The target is a SnoaL-like domain-containing protein: MTLDPDAVVRRLQECFNTRQFDQADELHTPNFFSHALGTTGFDAGKSVWRSLVTQFPDIRVVAEDVLVDRDRVAVRSSVEGLPVADGGPSPMMIEIFRIDNGRIAENWAVGTGLPYSAETL

The starting binder is a nanobody, numbered sequentially along its chain: QVQLVESGGGMVQPGGSLRLSCAASGFTLEYYDMSWVRRAPGKGPEWVSTIRAGDGSINYADSVKGRFTISRDNAKNTLYLQMNSLKPEDTALYYCAAKLVGWQIFHWGQGTQVTVSS

All structures and changes in binding described here come from prediction, not measurement.

## Variant 1

What does Q104M do in the binder's CDR3?

It is predicted to impair binding severely. Gln104 only grazes the target's Pro91 and Met92, yet with methionine the binder cannot be placed reliably. Such light contacts do not explain the loss. The starting design remains the parent sequence, the best so far and the base for further swaps.

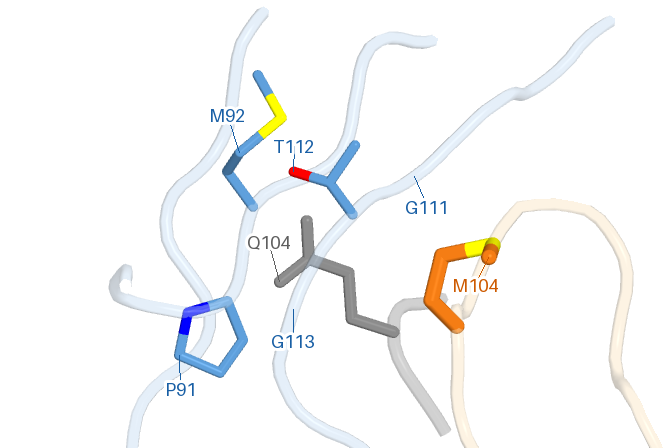
Q104M near target Pro91, Met92 and Gly111 to Gly113, with the old side chain gray, the new one orange and target residues blue. In every panel, a dashed line is a polar contact in that particular model; the description keeps to bonds found in a majority of the models.

## Variant 2

How do the CDR1 swaps F27H and S35G fare together?

The modelled interaction gets weaker. Phe27 brushes the target's Ser51 and Gln55, while Ser35 makes no lasting contact. The variant's position is uncertain, and neither swap can be singled out. The parent sequence stays.

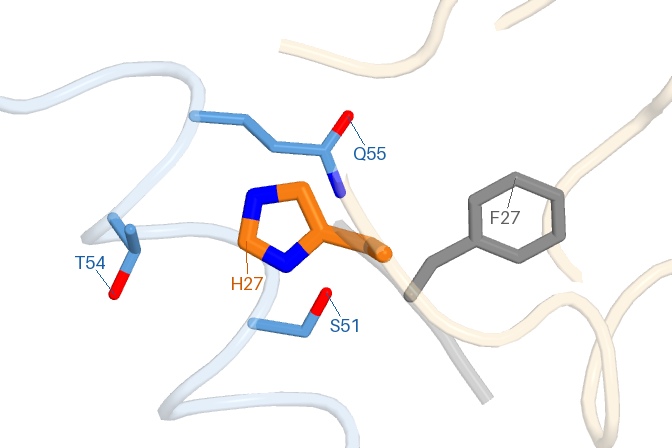
F27H beside target Ser51, Thr54 and Gln55.

## Variant 3

What follows from W103F in CDR3?

This swap is predicted to destabilize the complex greatly, and it is dropped. Trp103 sits in a hydrophobic pocket formed by the target's Phe16, Leu52, Ile59, Val61, Val79 and Met93. Phenylalanine yields no dependable binding mode, perhaps because its smaller ring cannot fill the pocket as tryptophan does.

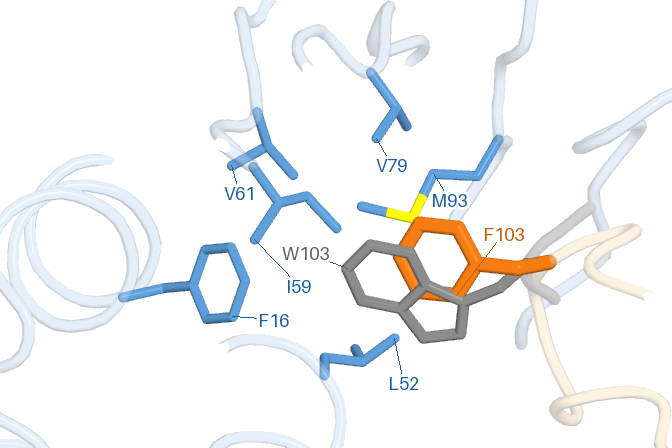
W103F among target Phe16, Leu52, Ile59, Val61, Val79 and Met93.

## Variant 4

How does the binder respond to Y31E in CDR1?

It is far less likely to bind, by the model. Tyr31 rests against Ala44 and Val48 on a target helix, a nonpolar patch that probably suits a ring better than a charged carboxylate. The variant finds no clear placement and is set aside.

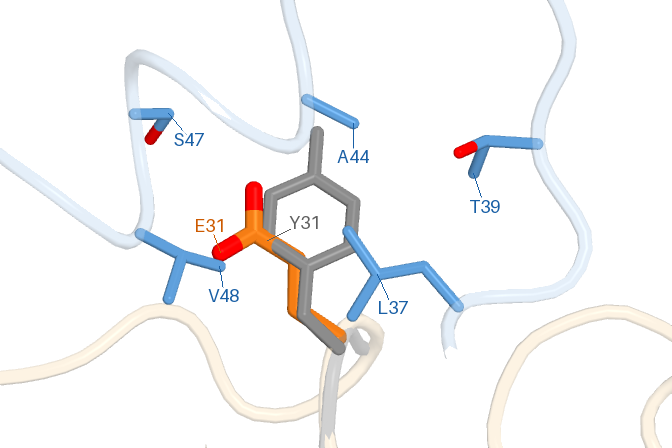
Y31E, laid onto the parent sequence's pose, near target Leu37, Thr39, Ala44 and Val48.

## Variant 5

What happens when CDR1 takes G26Q and Y31F?

The pair is predicted to be very harmful. Gly26 hydrogen-bonds through its backbone to target Ser51, and Tyr31 lies against target Ala44 and Val48. Glutamine may restrict the backbone, or the tyrosine hydroxyl may matter, but with both changed and no trustworthy structure, the cause stays open. Neither swap is kept.

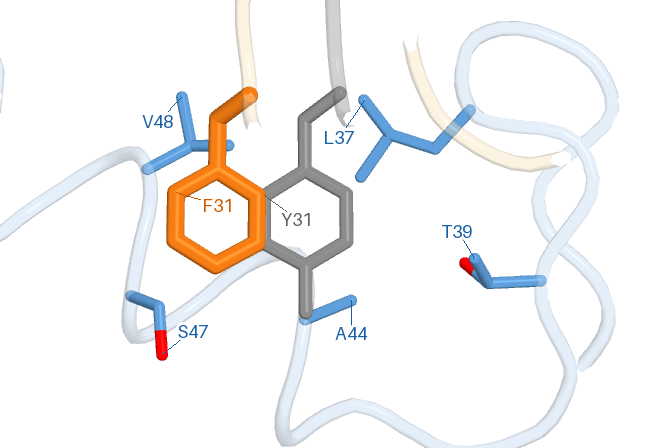
Y31F beside target Leu37, Thr39, Ala44 and Val48.

## Variant 6

What comes of S35F in CDR1 with K99Q in CDR3?

The modelled interaction gets much weaker, so the parent sequence stands. Neither Ser35 nor Lys99 touches the target consistently, and the variant has no settled orientation, so contacts offer no explanation. Added bulk or lost charge might disturb the binder's own loops.

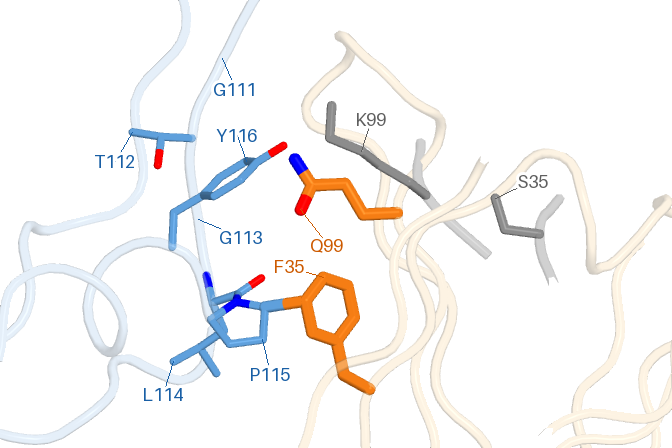
K99Q and S35F with the target stretch from Gly111 to Tyr116.

## Variant 7

How do Y31R in CDR1 and A53I in CDR2 affect the complex?

They are predicted to destabilize it sharply, and both are discarded. Arginine brings charge where Tyr31 meets the target's Ala44 and Val48, while isoleucine adds bulk where Ala53 skims the target's Ala36 and Leu37. Either could be responsible, and the new contacts cannot be assigned.

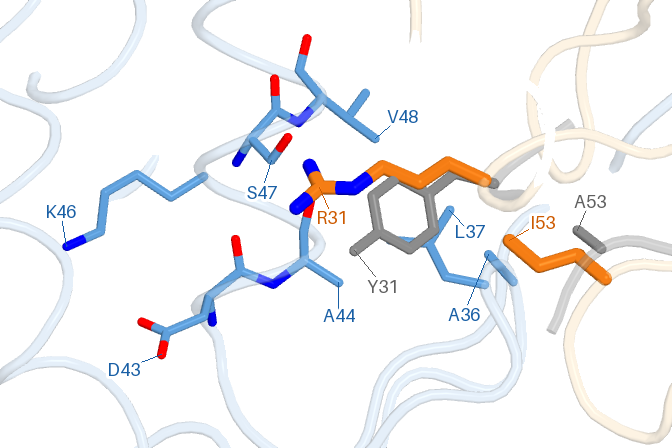
Y31R and A53I, laid onto the parent sequence's pose, near target Ala36, Leu37, Ala44 and Val48.

## Variant 8

What is the effect of G102Q in CDR3?

It is predicted to improve binding. Gly102 makes only glancing contact with the target's Met92, Met93 and Ala109 to Gly111. Gln102 lies against Met93 and Ala109 on the target's strands and hydrogen-bonds to its Glu95, so it plausibly fills vacant space while offering the carboxylate an amide donor. The binder's framework Tyr95 also gains contact with target Leu121. This variant becomes the parent sequence.

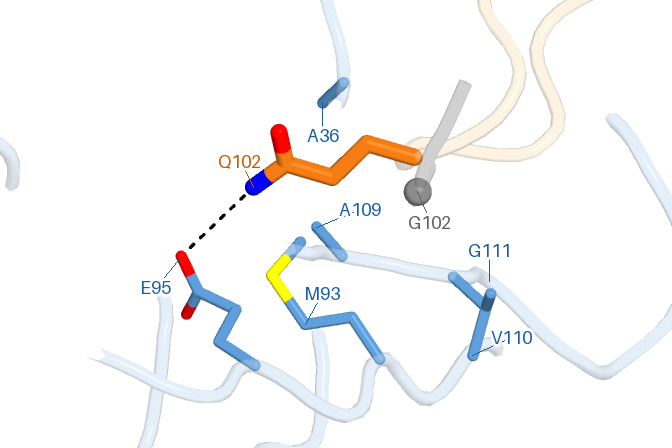
G102Q beside target Met93, Glu95 and Ala109 to Gly111.

## Variant 9

Where do F27T in CDR1 and G54Y in CDR2 lead?

By the model, the binder becomes much less likely to bind. Phe27 lightly touches target Ser51, as Gly54 does target Leu37 and Gly38. The variant cannot be positioned with confidence, and these faint contacts do not reveal which swap is at fault. Both are left behind.

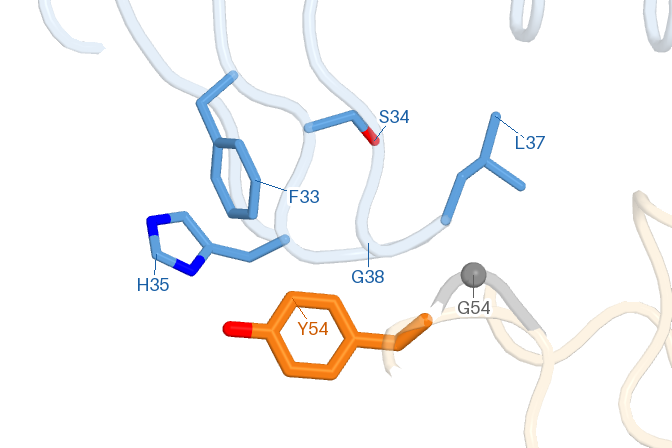
G54Y, laid onto the parent sequence's pose, near target Phe33, His35, Leu37 and Gly38.

## Variant 10

What about G54L in CDR2 with Q104G in CDR3?

Together they are predicted to stabilize the complex. Where Gly54 only skirts the target's Leu37 and Gly38, Leu54 leans on its Phe33 and His35. Gln104 in the parent sequence lies against target Gly111 and Thr112, whereas Gly104 forms a backbone-to-backbone hydrogen bond with target Leu114.

Further backbone bonds link the binder's Val101 and Gln102 to target Gly111 and its Trp103 to target Gly113, although Gln102 loses its contact with target Met93. Glycine may let CDR3 lie closer along this target loop, but neither swap is tested alone. Both enter the parent sequence.

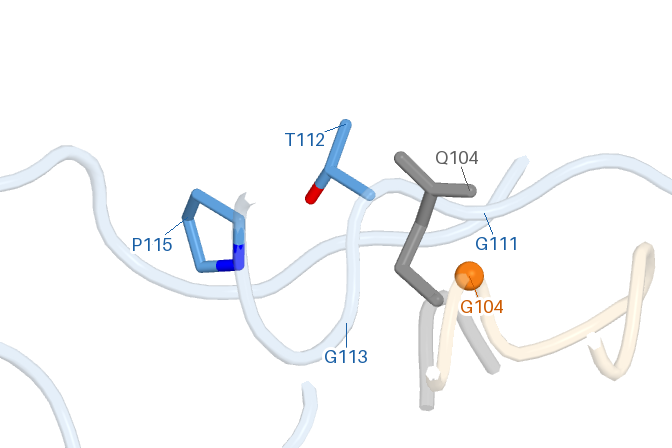
Q104G beside target Gly111, Thr112, Gly113 and Pro115.

## Variant 11

How does CDR3 take to Q102D and I105M?

These swaps are predicted to impair binding heavily and are not retained. Gln102 hydrogen-bonds to the target's Glu95 and the backbone of its Gly111 and rests on its Ala109, while Ile105 meets target Leu114. No reliable complex emerges. Aspartate is shorter and could repel Glu95, though methionine may contribute too.

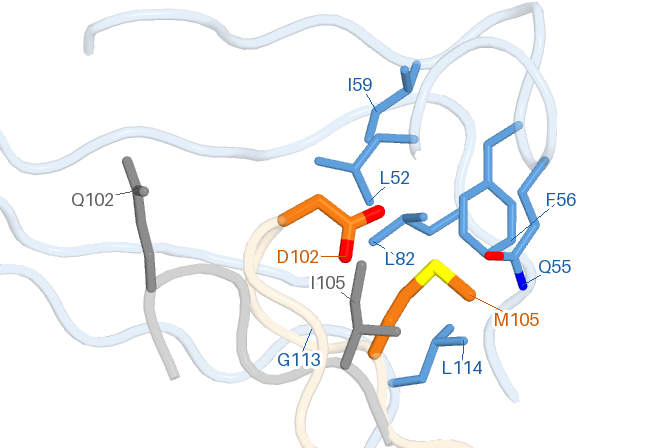
Q102D and I105M, laid onto the parent sequence's pose, with target Leu52, Phe56, Leu82 and Leu114.

## Variant 12

What does V101M in CDR3 bring?

The modelled interaction becomes far weaker, and valine stays. Val101 pairs its backbone with that of target Gly111, while the methionine variant has no well-defined placement. A backbone bond needs no particular side chain, so compact, branched valine may matter by holding the loop in shape.

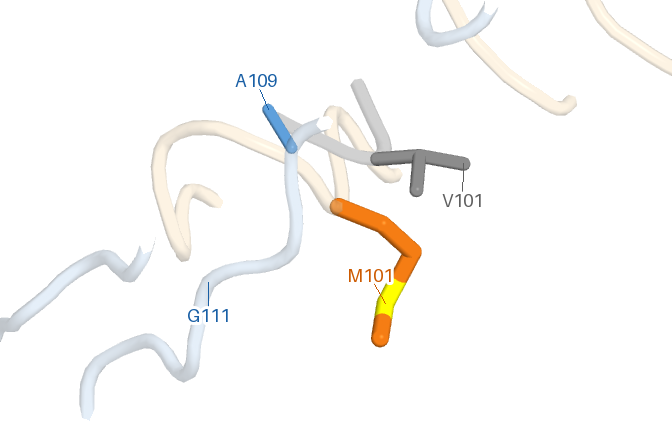
V101M near target Ala109 and Gly111.

## Variant 13

What results from F27L in CDR1 and L54S in CDR2?

The combination is predicted to be helpful. Leu27 loses the faint contact that Phe27 has with target Ser51. Ser54 gives up leucine's packing against target Phe33 and His35 and merely brushes the loop from His35 to Gly38.

The gains lie elsewhere: the binder's Tyr31 reaches target Leu37, its Ile105 meets target Phe56, and its His107 hydrogen-bonds to target Gln55, although its Arg39 leaves target Leu121. The smaller side chains may let the binder settle differently, but their separate roles are unknown. Both join the parent sequence.

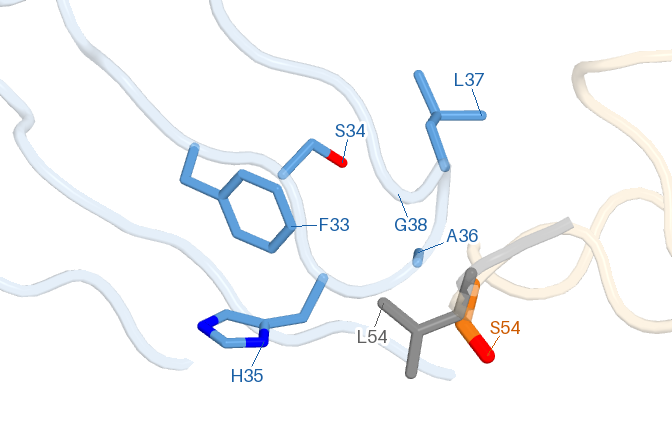
L54S beside the target stretch from Phe33 to Gly38.

## Variant 14

How does W103Y in CDR3 play out?

It is predicted to be highly harmful. Tyr103 keeps tryptophan's contacts with target Leu52, Val79 and Met93 and the backbone bond to target Gly113, but loses target Phe16, Ile59 and Val61. The hydrogen bonds from Gln102 to target Glu95 and from Gly104 to target Leu114 also go. The binder's Pro45 leaves target Ala118, while its Gln102 picks up target Ala36. As with phenylalanine, a single ring seems too small for the pocket, and tryptophan remains.

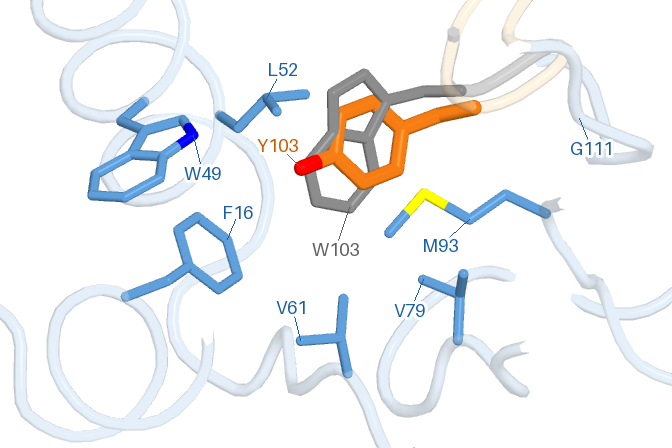
W103Y among target Phe16, Trp49, Leu52, Val61, Val79 and Met93.

## Variant 15

What do Y31H in CDR1 and I105M in CDR3 do together?

They are predicted to destabilize the complex severely, leaving its geometry uncertain. Tyr31 covers target Leu37, Thr39, Ala44 and Val48, and Ile105 nestles among target Phe56, Leu82 and Leu114. Smaller, more polar histidine or flexible methionine could fit these largely nonpolar patches less well. The parent sequence is unchanged.

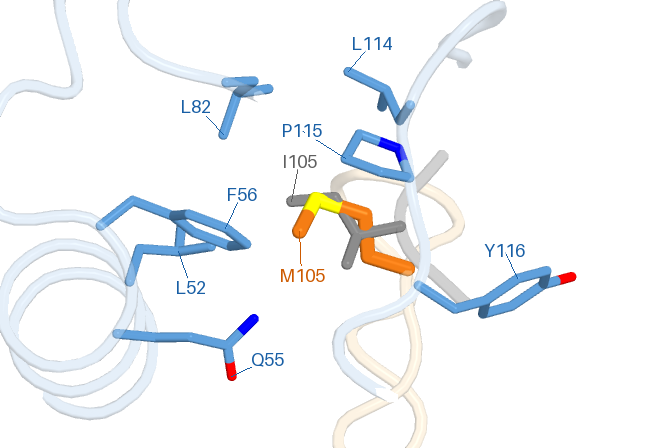
I105M near target Leu52, Phe56, Leu82 and Leu114.

## Variant 16

How does G104N in CDR3 compare?

It is predicted to be harmless, with no clear gain. Gly104 bonds to the backbone of target Leu114. Asn104 instead touches the target's Gly111 and Pro115, hydrogen-bonds to the backbone of its Gly113 and pairs backbones with its Tyr116.

The binder's Phe106 gains backbone bonds to target Tyr116 and Ala118. However, its Tyr31 loses target Leu37, its Pro45 loses target Ala118, and its Trp103 loses the bond to target Gly113. The gains and losses appear to cancel, and glycine is kept.

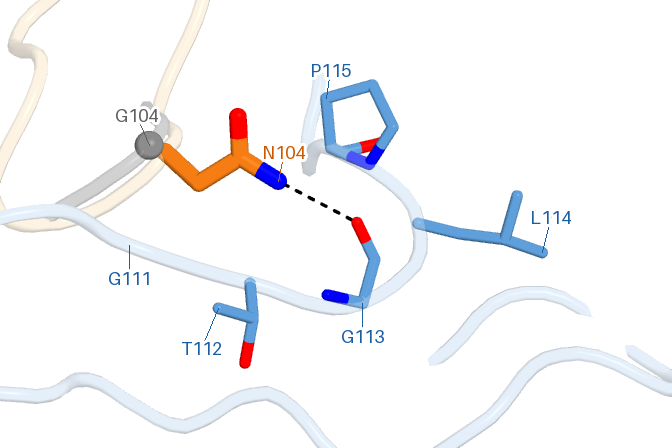
G104N beside the target stretch from Gly111 to Pro115.

## What the target wants

Variant 13 ranks best overall. It differs from the start by F27L, G54S, G102Q and Q104G, and is predicted to bind far better, in a confidently modelled complex.

Its sequence is: QVQLVESGGGMVQPGGSLRLSCAASGLTLEYYDMSWVRRAPGKGPEWVSTIRASDGSINYADSVKGRFTISRDNAKNTLYLQMNSLKPEDTALYYCAAKLVQWGIFHWGQGTQVTVSS

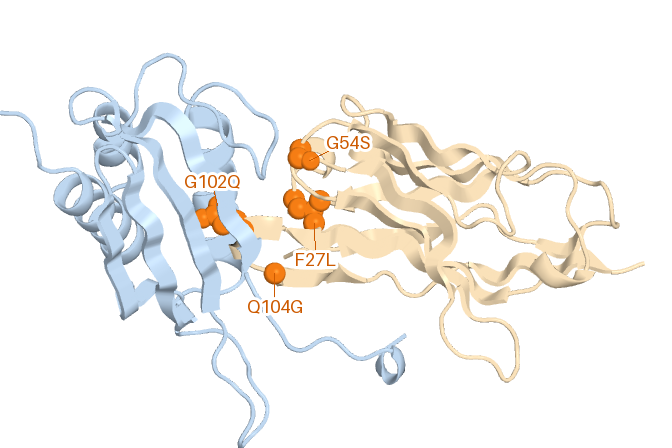
The whole final complex, with the target pale blue, the binder pale orange and side chains that differ from the start as orange spheres.

The predictions favor an interface centered on CDR3. Tryptophan at 103 fills the target's hydrophobic pocket, and a neutral amide at 102 reaches target Glu95. Compact valine at 101 and glycine at 104 accompany backbone pairing with the target loop from Gly111 to Leu114, although asparagine serves about as well at 104. Nonpolar Leu100 and Ile105 cover neighboring hydrophobic surface, Phe106 meets target Tyr116, and His107 hydrogen-bonds to target Gln55.

Outside CDR3, the favored design keeps Tyr31 against target Ala44 and Val48 and the Gly26 backbone bonded to target Ser51. The framework's Val37, Arg39, Pro45 and Trp108 engage the target around Ala118 and Leu121. Leu27 and Ser54 make little or no contact, and their support comes only as a pair.

The predictions argue against a single ring at binder position 103, methionine at 101 or 104, and glutamate at 31. Aspartate at 102, methionine at 105, tyrosine at 54 and the other replacements tried for Tyr31 also call for caution, though each appears only alongside another swap.